One glutamate stood out at this site, a lone charge among the hydrophobic side chains of the surrounding strands. It belonged to our target, HapK, a REDY-like protein from Pseudomonadota, and the binder facing it was a nanobody. All structures and outcomes here came from computation, with nothing measured by experiment.

The target sequence was: MTTVIVLFNLKPGVSVADYERFARETDLPIVNKLPSVNHFEVLRSTGLLGGGNAPFQYIEILRLKSLEALGNDVSSDTMKRVAAEFRKLADNPQFILTESVGAQQ

The starting nanobody was: EVQLVESGGGLVQPGGSLRLSCTASGMISPLDRMGWYRQAPGNQRELAATIGRYGSPKYADSVKGRFTISRDKNTVYLQMNSLKPEDTAVYYCHLKNRGLYMPNEDYWGQGTQVTVSS

The two are predicted to dock like this:
Amino acid sequence: MTTVIVLFNLKPGVSVADYERFARETDLPIVNKLPSVNHFEVLRSTGLLGGGNAPFQYIEILRLKSLEALGNDVSSDTMKRVAAEFRKLADNPQFILTESVGAQQ
Amino acid sequence: EVQLVESGGGLVQPGGSLRLSCTASGMISPLDRMGWYRQAPGNQRELAATIGRYGSPKYADSVKGRFTISRDKNTVYLQMNSLKPEDTAVYYCHLKNRGLYMPNEDYWGQGTQVTVSS
């Protein structure tokens, strides 16, 4: 199971309302329907647990069947348009590849 | 910007072998595919083989069983065995940038000549 973590802040001048409208109406519905995607969610940071500001405003969690399957899905015309909108809103997003270390239950 | 540096190619007799390599540098997306297209004189450029960063080789029917594509990070190799005169073409390295939220871009090498003749 591969999970991609995306970390970013909004570009200067981009409103929270505009980004979150894109996230709710375009990004989340479309990405969650991709064949390669088991789960996709977008999280807004509300601060550090002990107080203070989080280093990133937004965190995305993308749980995948495989990276190759995602590569096929993101090549579609629909995903190209989603990507173009995201790039107008997010400032230099970071993409972190992760694997589960193990279950703790 | 991505740059592709190709090597290999040349003249070989039918039944012979050649190994092509291509190294990509620059802004490469994490889900890119690399591979080789070929173009014989008077023909359209056609796929020979591609491979993703994490596997998934694909081959044209005309080369299956004779060509093997492999990849080490940003370098792709095409082992061409049992070469036939019909394999004579210019072979172009190709990289397709793919990624979540990334531009979908194609990059091409300058091409390397493969000639199979008696």

Numbering ran sequentially along each chain, without an antibody scheme. Throughout, mutated positions belonged to the nanobody, and the residues they touched to HapK.

The first mutant combined Y to L at position 54, S to E at 56, R to D at 98 and Y to R at 101. In CDR2, Y54 had contacted L67, and S56 had contacted E68. In CDR3, R98 had paired with E68 and hydrogen-bonded to G71 and N72. Y101 had hydrogen-bonded to D27, the R87 backbone and that strand glutamate, E60, while lying against F86 and F95. Predicted affinity fell sharply, and no reliable pose emerged. Two new acids near E68 may have been repelled.

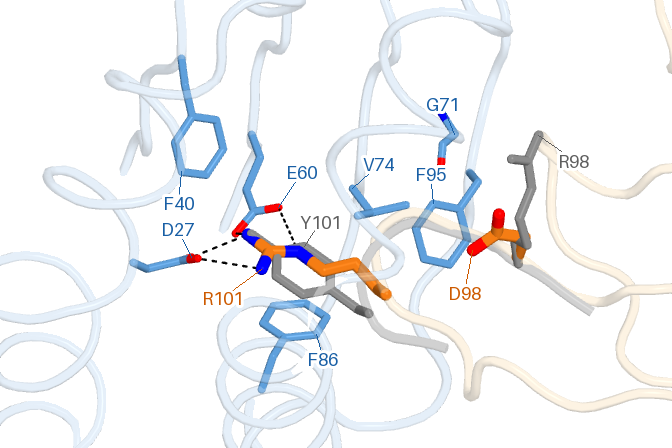
Nanobody mutations Y to R at 101 and R to D at 98 near HapK D27, E60 and G71, with old side chains gray, new ones orange and target residues blue. Here and below, any dashes link polar atoms that lie close in one sampled model; some don't hold up in repeat predictions, and the text doesn't count them.

Next came S to R at 56, K to H at 96, L to I at 100 and P to S at 103. The old residues had touched E68, S75 (faintly), F95 and R87, respectively. The set was predicted to be tolerated, with little change, and was not kept. I100 reached L62 and L70 too, but both salt bridges to E68 disappeared, perhaps cancelling any gain.

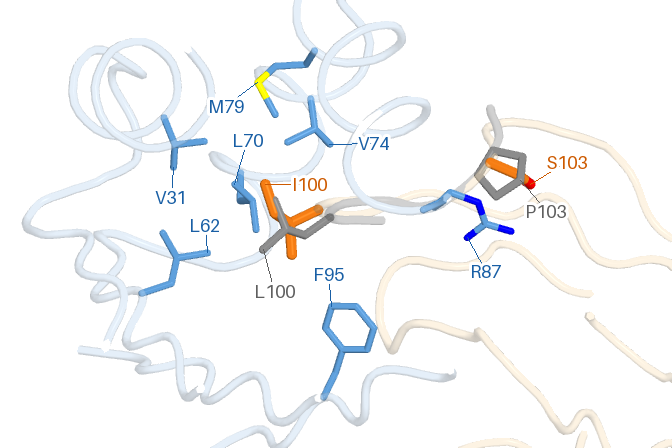
L to I at 100 and P to S at 103, with HapK L62, L70, R87 and F95.

Another mutant took Y to K at 54, L to R at 100, Y to F at 101 and N to G at 104, altering contacts with L67, F95, the D27/E60 pair and K80. It scored below the running best. The pose shifted: R100 paired with the two acids, while F101 moved among V31, F40 and L62. Lost salt bridges to E68 may have contributed.

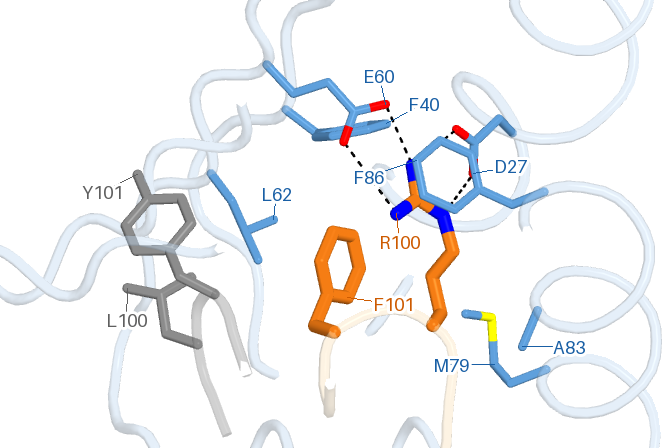
Y to F at 101 and L to R at 100 near HapK D27, E60 and L62, with the old binder laid onto the new pose.

Then came L to E at 31, S to A at 56 and L to Y at 100. L31, in CDR1, had rested on L67, L70 and G71, with S56 on E68 and L100 on F95. Predicted binding was much weaker, with no trustworthy pose. A charge against two leucines was one plausible cause.

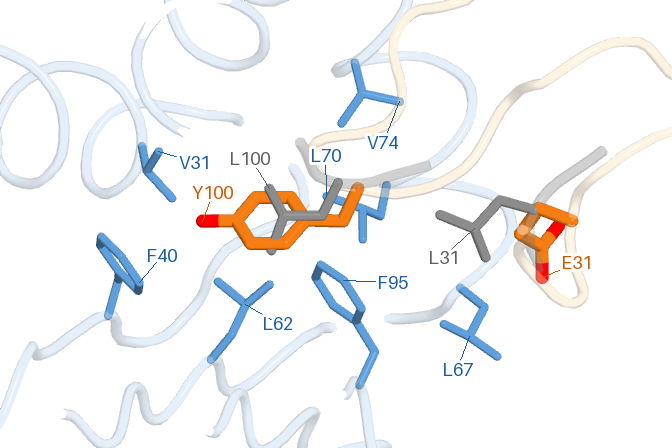
L to Y at 100 and L to E at 31, with HapK L62, L67, L70 and F95.

Four CDR3 mutations followed: R to L at 98, Y to F at 101, P to N at 103 and N to S at 104. Those positions had engaged E68 and G71, the acid pair, R87 and K80. The combination was predicted to be severely damaging. Its placement was uncertain, though the loss of hydrogen-bonding groups at 98 and 101 offered a possible explanation.

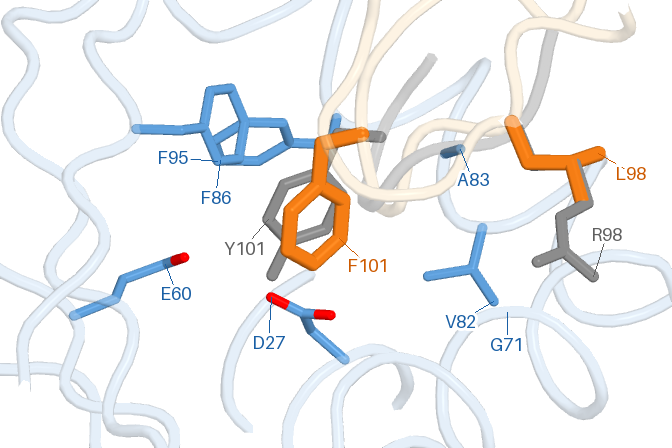
Y to F at 101 and R to L at 98, with HapK D27, E60 and G71.

A single mutation, Y to N at position 101, replaced the residue spanning D27, E60, F86 and F95. Predicted affinity decreased steeply, and the model found no dependable pose. Asparagine was presumably too short to reach the acids and too small to cover the rings.

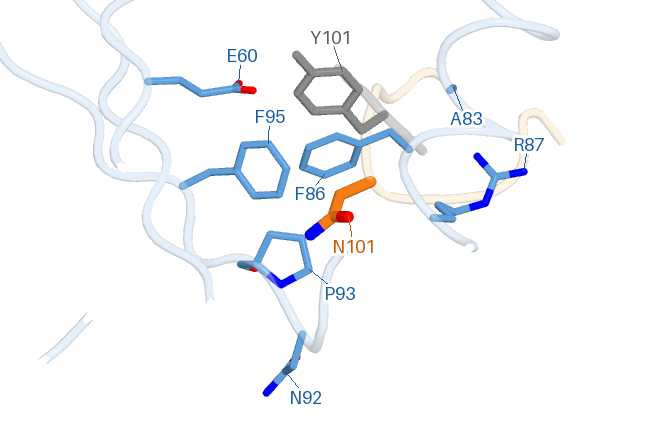
Y to N at 101 near HapK E60, F86 and F95, with the mutant laid onto the earlier pose.

The next mutant carried G to T at 99, Y to K at 101, P to V at 103 and N to T at 104. G99 had grazed V74, Y101 had bonded to the acids, and the other two had met R87 and K80. It scored far below the running best, without a credible pose. Lysine could complement acids, but perhaps not replace an aromatic ring.

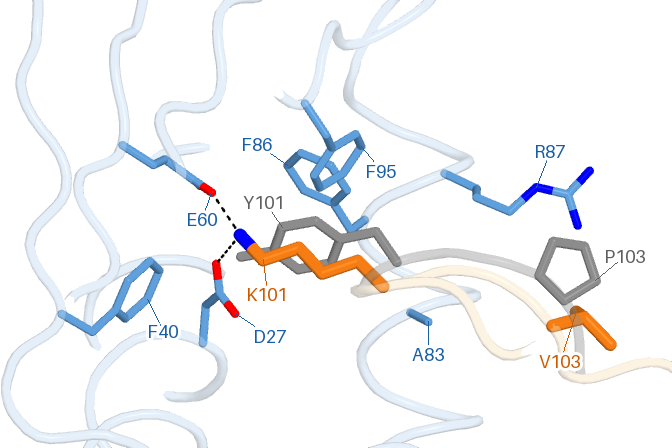
Y to K at 101 and P to V at 103, with HapK D27, E60, F86 and R87.

P to E at position 103 changed only a proline that leaned on R87. Predicted affinity was essentially unchanged, so the starting design stayed. The glutamate formed a salt bridge with R87, but the cost of desolvating both charges may have offset it.

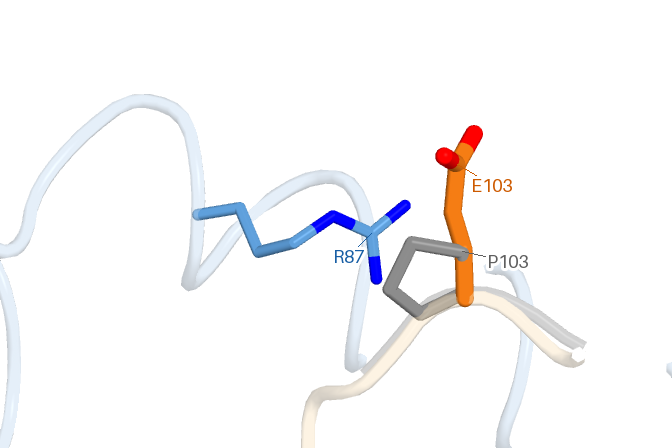
P to E at 103, with HapK R87.

In CDR1, P to R at position 30 replaced a residue with no lasting target contact. Predicted affinity increased, and this became the running best. R30 lay against L97, suggesting that its long side chain had reached unused surface.

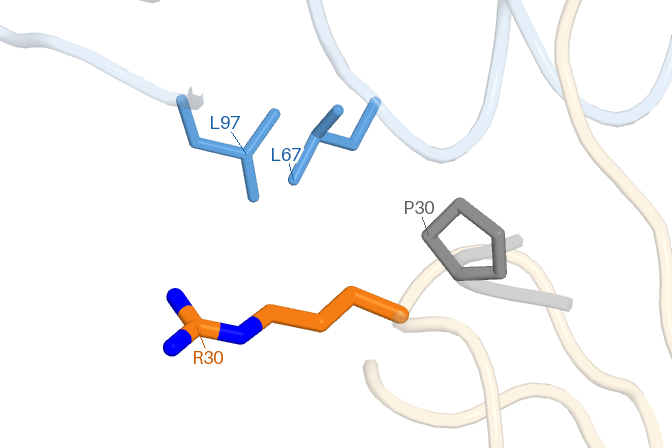
P to R at 30, with HapK L67 and L97.

On that background came S to P at 56, R to L at 98, M to Q at 102 and N to R at 104. R98 had bonded to the G71 backbone, while the others had only brushed E68, A83 and R87, and K80, respectively. Predicted binding was weaker. R104 gained hydrogen bonds to the backbone of V74, S75 and S76, but these apparently could not offset losses that included the G71 bond and a salt bridge to E68.

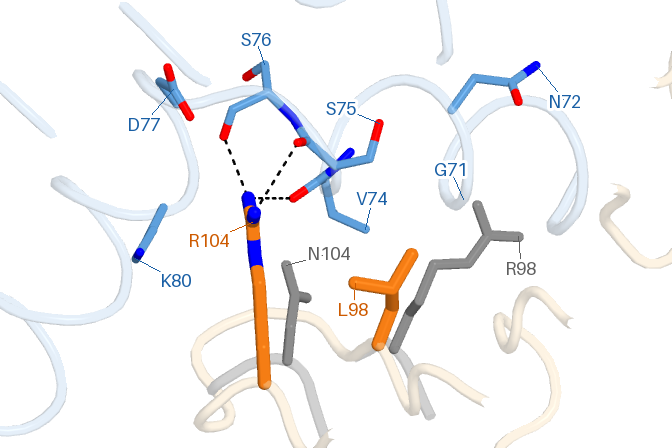
R to L at 98 and N to R at 104, with HapK G71, V74, S75 and S76.

Y to F at position 101, by itself, removed the hydroxyl that had bonded to D27 and E60. Predicted affinity was lower. The ring still met F86 and F95 but lost both acids, implying that the hydroxyl mattered as well as the ring.

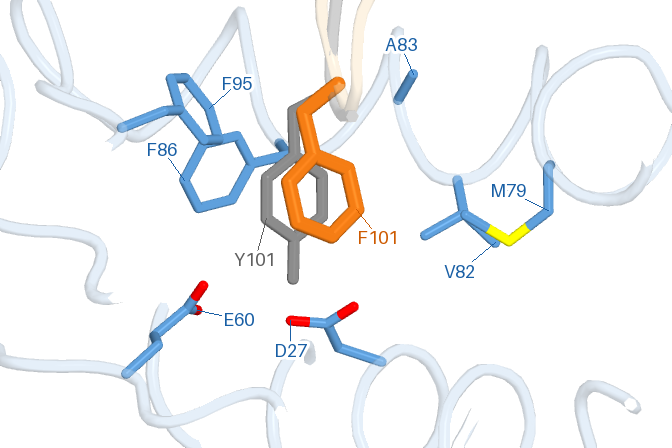
Y to F at 101, with HapK D27, E60, F86 and F95.

The following mutant joined R to K at 33, G to T at 52 and L to F at 100. R33 had formed a salt bridge with E68, G52 had skimmed it, and L100 had touched F95. The trio was predicted to be advantageous and became the running best. K33 lost its contact, T52 settled against E68, and F100 reached V31, L62, L70, V74 and M79. Fuller packing of that hydrophobic pocket was a likely reason, although no mutation was isolated.

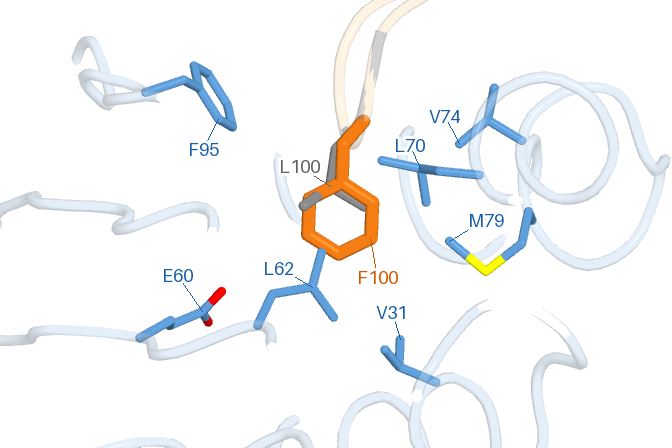
L to F at 100, with HapK V31, L62, L70, V74 and M79.

From there came R to L at 30, K to R at 33, F to L at 100 and P to E at 103. R30 had touched L97, K33 nothing steadily, F100 the pocket and P103 R87. This mutant scored below the running best. L30 added contact with L67, but L100 touched only F95, probably leaving the pocket underfilled.

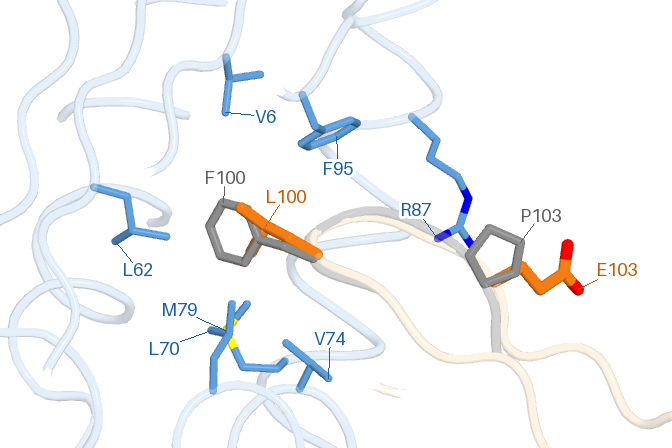
F to L at 100 and P to E at 103, with HapK L62, V74, R87 and F95.

Another set comprised L to M at 31, Y to F at 54, F to S at 100 and M to L at 102. L31 and Y54 had shared L67, F100 had filled the pocket, and M102 had contacted F95. Predicted affinity was far lower, and no convincing pose remained. Small, polar serine seemed a poor match for the pocket.

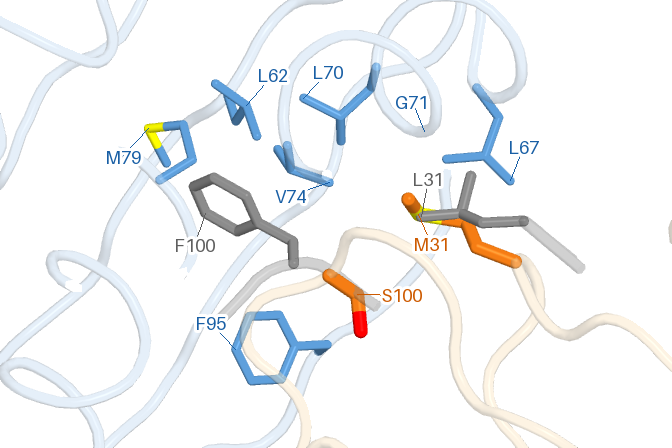
F to S at 100 and L to M at 31, with HapK L62, L67, L70 and M79.

Then came L to K at 31, Y to F at 54, G to A at 99 and F to I at 100, where the old residues had met L67 and L70, L67 and E68, V74 (lightly) and the pocket. Predicted binding weakened greatly, leaving the pose unresolved. Isoleucine had been tolerated in an earlier combination, so the charge at 31 or the lost hydroxyl at 54 may have contributed.

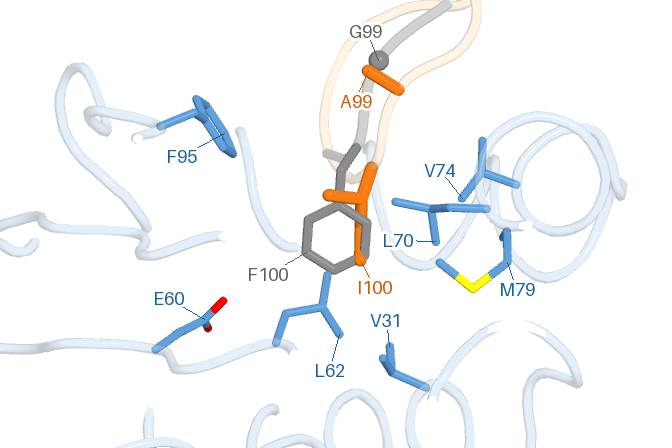
F to I at 100 and G to A at 99, with HapK V31, L62, L70 and V74.

The next combination was K to R at 33, S to Y at 56, G to Y at 99 and P to E at 103. K33 had lacked a steady partner, S56 had hydrogen-bonded to E68, G99 had grazed V74, and P103 had touched R87. It scored above the running best and was kept. Y56 lay against E68, E103 stayed on R87, and R33 and Y99 made only marginal contact. Nanobody F100 traded L70 for V6, and Y101 added M79. CDR3 may have seated better, but the contacts singled out no one mutation.

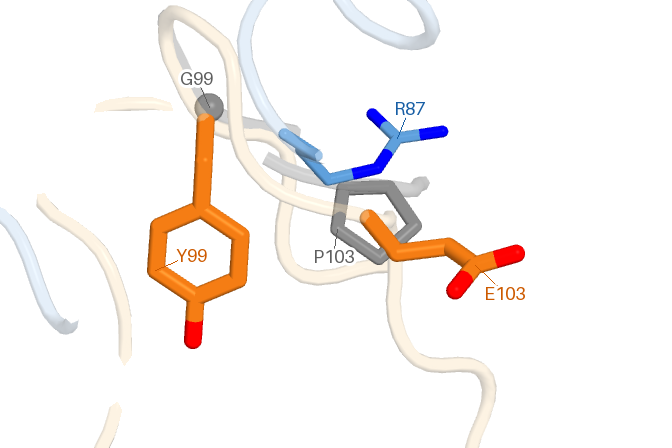
P to E at 103 and G to Y at 99, with HapK R87.

That mutant was the overall best, with a confidently modelled interface and predicted affinity far higher than at the start. Its sequence was: EVQLVESGGGLVQPGGSLRLSCTASGMISRLDRMGWYRQAPGNQRELAATITRYGYPKYADSVKGRFTISRDKNTVYLQMNSLKPEDTAVYYCHLKNRYFYMENEDYWGQGTQVTVSS

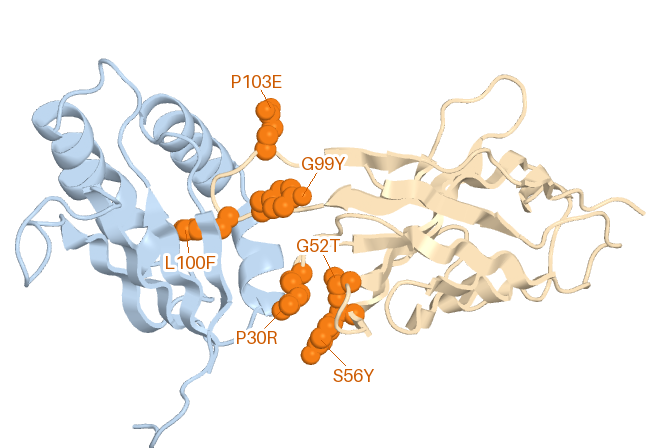
The whole final complex, with HapK pale blue, the nanobody pale orange and side chains differing from the start as orange spheres.

So what did HapK want? The predictions favored two neighboring aromatics in CDR3: tyrosine at 101, its hydroxyl on target D27 and E60 and its ring on F86 and F95, and phenylalanine at 100, in the pocket around target V31, L62, V74 and M79. Around them, the favored nanobody had R30 reaching target L97, hydrophobic L31 on L67 and L70, R98 bonding to G71 and S75, and T52, Y54 and Y56 gathered at E68. The predictions argued against replacing Y101 and, less directly, against shrinking F100, charging position 31 or removing R98. An added salt bridge to target R87 brought no predicted gain by itself.